# Mutating a minibinder against a Sphingorhabdus DUF11 protein

The starting design was a 77-residue minibinder that lay against a DUF11 domain-containing protein from Sphingorhabdus, using two strands and a helix. All structures and effects on binding described here were computed, and none was tested experimentally.

Target sequence: MISKIKYILASAAVFAAMTSAHAASVELNSKIFVEKTTYLPNGTKRTTLEAPKTILPGDNLVFVVNYKNIEAKAANNIIITNPLPNAVNFVETHDGTEIVSVDGGRMWGKLSSLTVRKPDGTYRPALAGDVTHLRWKLNKSIGAGAGGKLIFRGSVK

Starting binder: MDENILEILISKLFAYLLNYAIKLAQEKGEPFEIEPSIKVKNGKRVTYKSTFKIGDKTITFEIKNISLEKYKELAKK

The binder's first strand and the adjoining loop, Leu6 to Ile10, paired backbone to backbone with target Asn77, Ile79 and Thr81. Its first helix covered target Ile32, Ile55, Leu61, Phe63 and Pro85. Its second strand ran from target Pro52 along Ser30, Leu28 and Val26, ending in a loop at target Ala24. Each mutant was compared with the baseline, the best design up to that point.

## N42L

Binder Asn42 made backbone hydrogen bonds to target Ala24 and Ser25. With leucine, computed binding fell sharply, and the binder could not be placed reliably. Asparagine may support a loop conformation that suits leucine poorly.

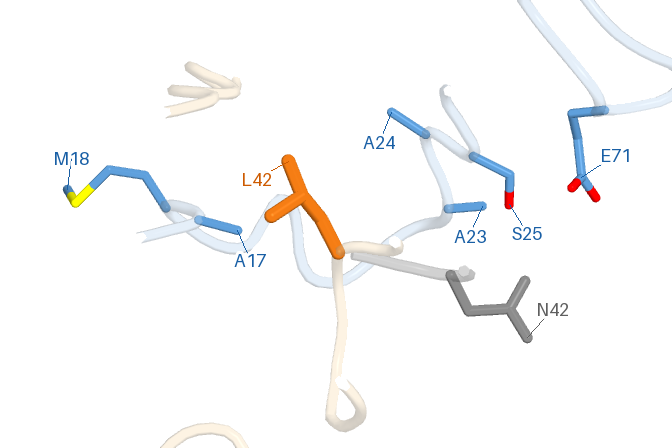
N42L overlaid on the earlier pose near target Ala24 and Ser25, with the old side chain gray, the new one orange and target residues blue. These views use one predicted model apiece and draw its polar contacts as dashes; a bond that most other predictions lack is treated as absent in the text.

## F14K

Phe14, on the binder's first helix, rested against target Ile32. The lysine mutant ranked far lower and had no dependable binding mode. Putting a charge on this hydrophobic patch in place of a ring was probably costly.

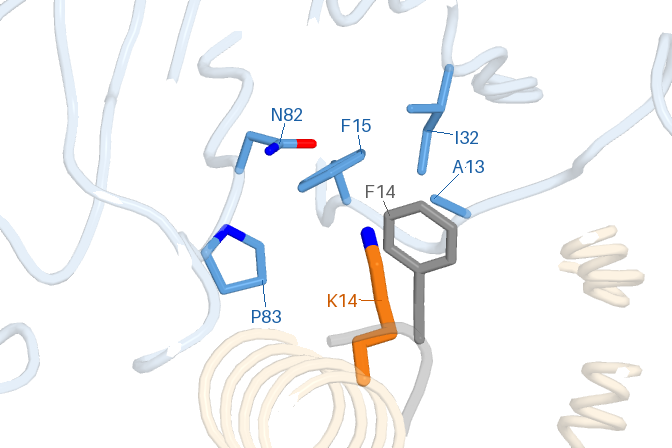
F14K with target Ile32, Asn82 and Pro83.

## A75G

Ala75, in the binder's second helix, had no consistent target contact. Glycine left computed binding about the same and was not kept. The pose shifted, and binder Ala15 lost its contact with target Pro85, at no evident cost.

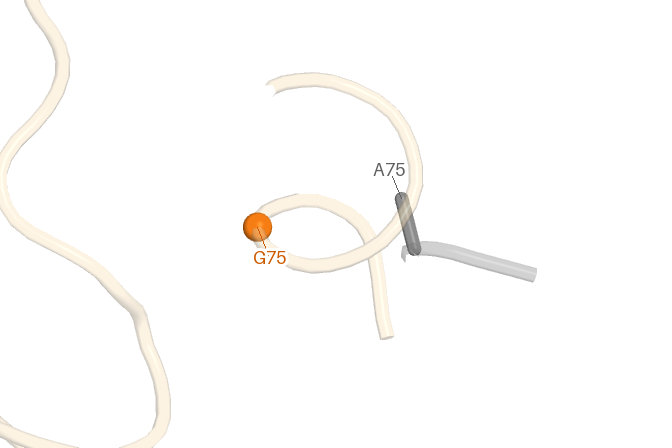
A75G, with the old binder overlaid on the new pose and no target residue close enough to draw.

## G43V

Binder Gly43 shared a backbone hydrogen bond with target Ala24. Valine made the modelled interaction much weaker, leaving the pose uncertain. The loop may need backbone angles that come easily to glycine but strain a β-branched residue.

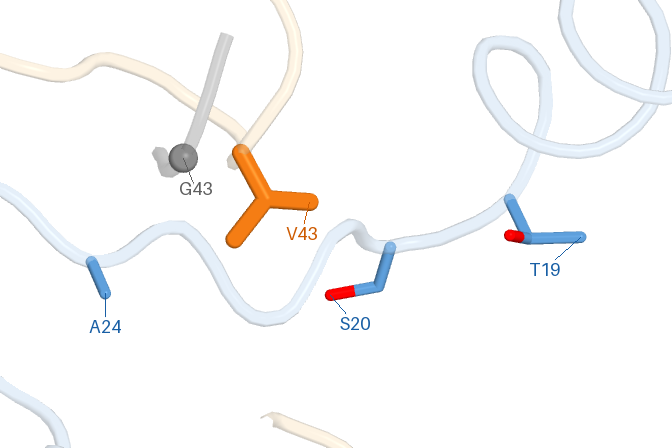
G43V with target Thr19, Ser20 and Ala24.

## Y71K

Tyr71, in the binder's second helix, made no lasting contact with the target. The lysine mutant underperformed badly in silico and gave no reliable complex. Interface contacts do not explain this; perhaps the ring supports the binder's own fold.

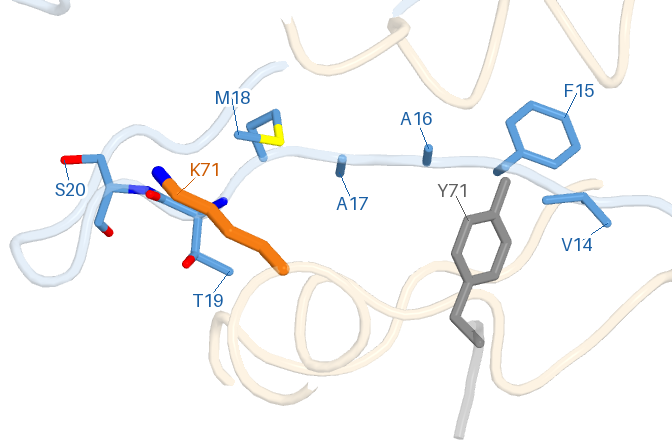
Y71K overlaid on the earlier pose, with target residues Val14 to Ser20.

## I8K

Binder Ile8 packed against target Val26 and Leu28 while its backbone paired with Ile79 and Thr81. Lysine was expected to reduce affinity greatly. No convincing pose emerged, plausibly because a charged side chain fits poorly against those nonpolar residues.

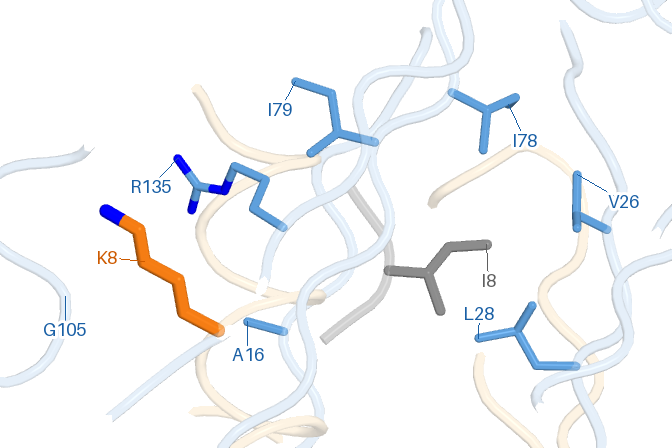
I8K overlaid on the earlier pose, with target Val26, Leu28, Ile78 and Ile79.

## F32L

Binder Phe32 lay against target Pro52 and Ile55, with a backbone hydrogen bond to Pro52. Computed binding dropped steeply with leucine, and the binder's placement became doubtful. Hydrophobicity alone seemed insufficient, so the ring's size or flatness may matter.

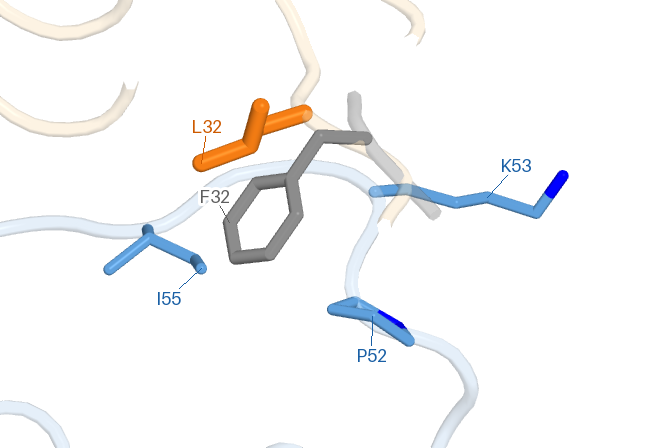
F32L with target Pro52, Lys53 and Ile55.

## E7K

Binder Glu7 touched target Ile79, hydrogen-bonded to Thr81 and formed a salt bridge with Arg135. The charge reversal ranked about level with the baseline and was set aside. Lys7 retained only the Ile79 contact, and binder Leu6 lost its packing against target Ile78. The salt bridge apparently contributed little, as is common for exposed ion pairs.

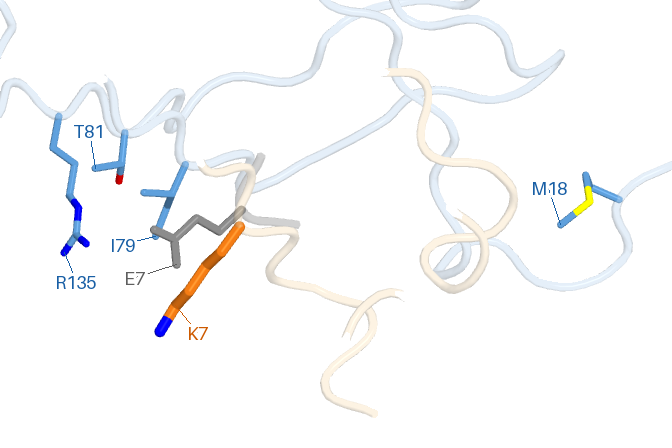
E7K with target Ile79, Thr81 and Arg135.

## S37Y

Ser37, on the binder's second strand, hydrogen-bonded to target Asn29. Tyrosine made the modelled interaction much stronger, and this mutant became the baseline. Tyr37 instead packed against target Glu27 and hydrogen-bonded to it. Binder Lys39 also gained contact with Glu27, and binder Lys12 with target Pro83. Tyrosine probably helped by suiting a strand and offering both a broad ring and a hydroxyl.

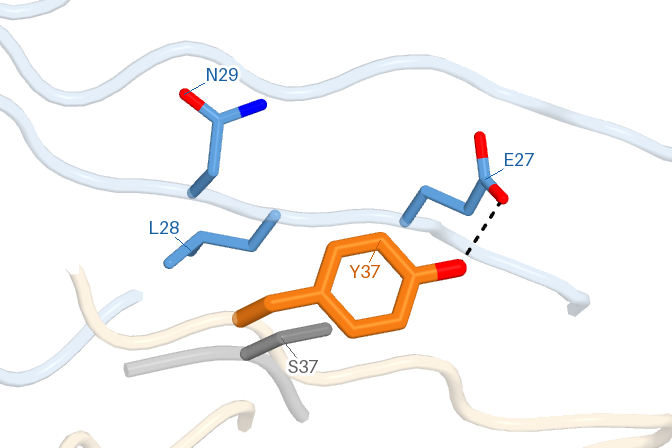
S37Y with target Glu27, Leu28 and Asn29.

## N42G

Binder Asn42 still held target Ala24 and Ser25 through its backbone. The glycine mutant ranked lower than the S37Y baseline. Gly42 kept the Ser25 bond but lost the one to Ala24, and binder Glu35 came off target Lys31. Since leucine also fared poorly, asparagine may shape this loop in a way that neither bulk nor flexibility replaces.

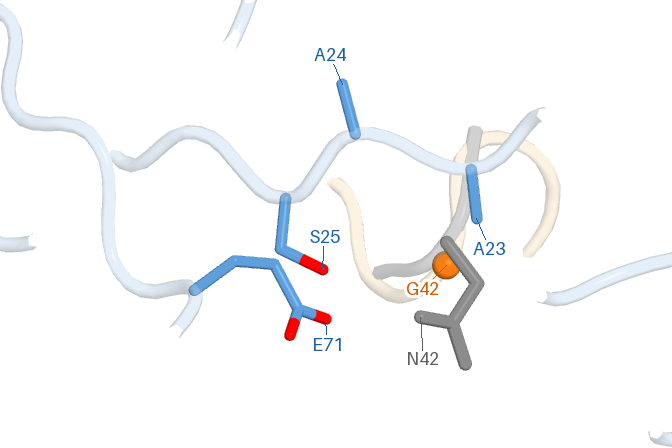
N42G with target Ala23, Ala24, Ser25 and Glu71.

## S11P

Ser11, in the loop before the binder's first helix, only grazed target Pro83. Computed binding went up with proline, which joined S37Y in the baseline. Pro11 was just as peripheral; elsewhere, binder Ile38 gained packing against target Leu28, while binder Lys12 lost target Pro83. The benefit may have come from stiffening the link between strand and helix.

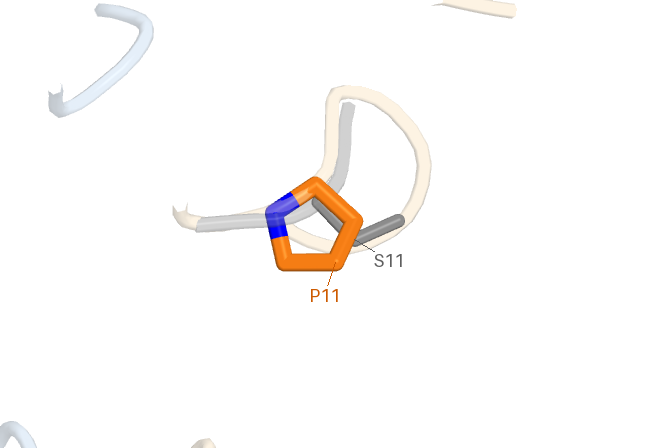
S11P, with no target residue near enough to be shown.

## I8H

Binder Ile8 still sat against target Val26 and Leu28, its backbone paired with Ile79 and Thr81. The histidine mutant ranked far below the S11P/S37Y baseline. The pose shifted, His8 found no stable contact, and binder Ile5 and Leu6 lost contacts along target Asn77 to Ile79. Together with the lysine result, this suggested that the site needs a nonpolar side chain.

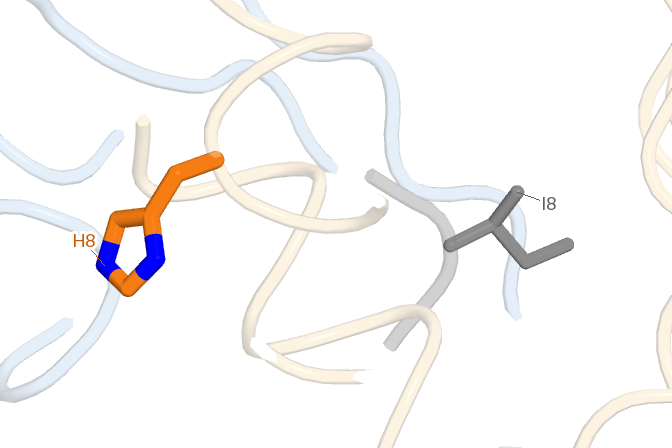
I8H, with the old binder overlaid on the new pose and no target residue within drawing range.

## A25L

Ala25, on the binder's first helix, touched target Ile55. Leucine made little difference to computed binding and was not adopted. Leu25 reached target Pro52, Lys53 and Thr54 as well, and binder Ile22 gained target Val156, but binder Gln26 and Phe32 both lost target Ile55. The gains and losses may have cancelled.

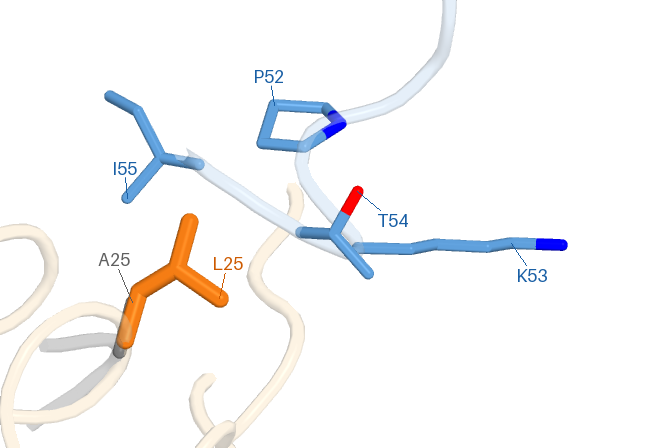
A25L with target Pro52, Lys53, Thr54 and Ile55.

## N4K

Binder Asn4 brushed target Ala21, Asn76 and Asn77. With lysine the ranking held about steady, and the baseline stood. Lys4 skimmed target His22, Asn76 and Asn77, probably too lightly to matter.

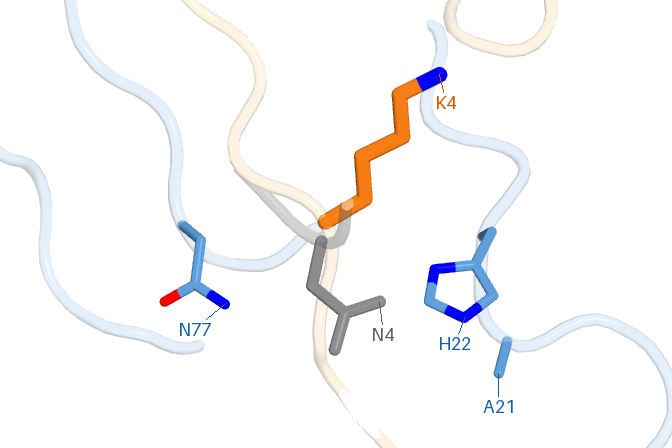
N4K with target Ala21, His22 and Asn77.

## P36S

Binder Pro36 packed against target Ser30 and shared a backbone hydrogen bond with it. The modelled interaction was about as strong with serine, so proline stayed. Ser36 preserved the backbone bond and exchanged the packing for another hydrogen bond. Binder Lys12 and Ile34 gained target Pro83 and Ile32, respectively, while binder Ile10 lost target Leu28. Backbone pairing seemed to matter more than the choice between these side chains.

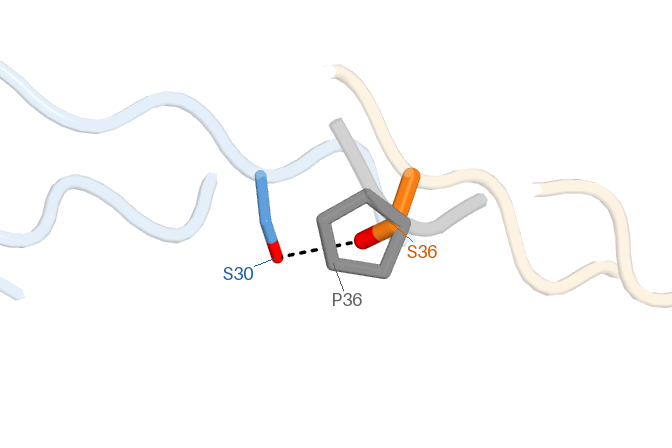
P36S with target Ser30.

## D2N

Asp2, near the binder's amino terminus, had no regular partner on the target. Asparagine left expected affinity essentially unchanged and was not retained. Asn2 found no partner either, suggesting that the charge was unimportant.

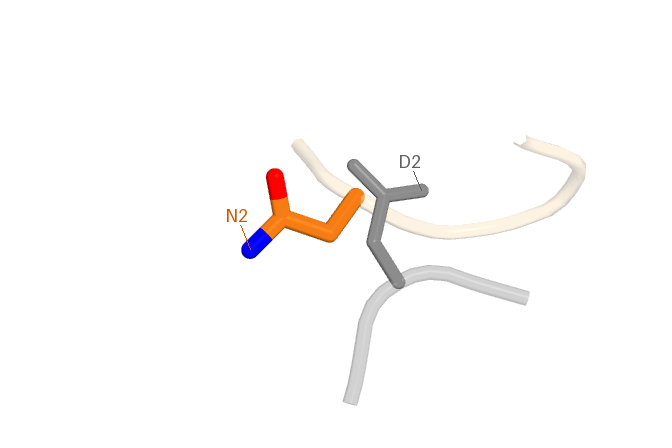
D2N, with the old binder overlaid on the new pose and no target residue close enough to show.

## E30K

Glu30, in a binder loop, made glancing contact with target Lys53. The lysine mutant performed much like the baseline in silico and was not carried forward. Lys30 stayed at the fringe of Lys53, probably too far away for charge to count. Binder Phe14 lost its packing against target Ile32, without an apparent penalty.

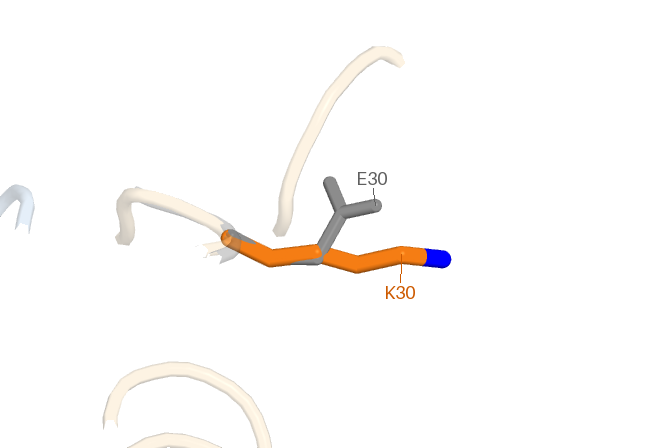
E30K, with no target residue near enough to draw.

## S11P/S37Y and what the predictions favor

The best design carried S11P/S37Y. It ranked far higher than the start, and its interface was predicted with confidence.

Final binder: MDENILEILIPKLFAYLLNYAIKLAQEKGEPFEIEPYIKVKNGKRVTYKSTFKIGDKTITFEIKNISLEKYKELAKK

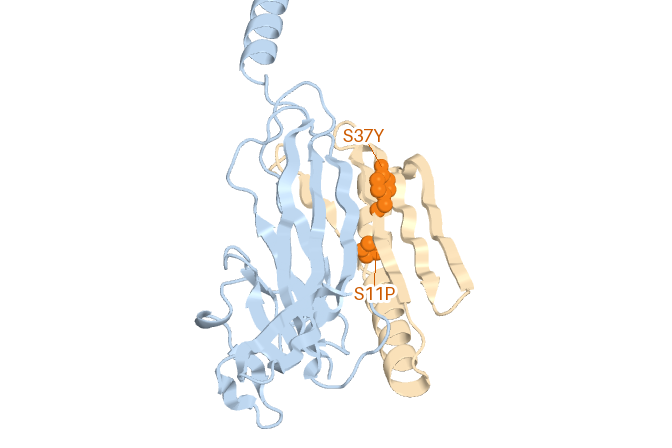
The final complex, with the target pale blue, the binder pale orange, and the S11P and S37Y side chains as orange spheres.

The predictions favor a binder that pairs its backbone with two stretches of the target, Ala24 to Ser30 and Asn77 to Thr81, and covers the nearby hydrophobic surface with helix residues such as Phe14, Leu18 and Ile22. On the binder, they favor a nonpolar side chain at position 8, phenylalanine over leucine at 32, tyrosine at 37 to engage target Glu27, and proline at 11.

They argue against charged or polar residues at binder position 8, lysine in place of Phe14 or Tyr71, and disturbing the Asn42–Gly43 loop. Charge changes at binder positions 2, 4, 7 and 30, extra bulk at 25 and an added hydrogen bond at 36 were tolerated but brought no clear computed gain.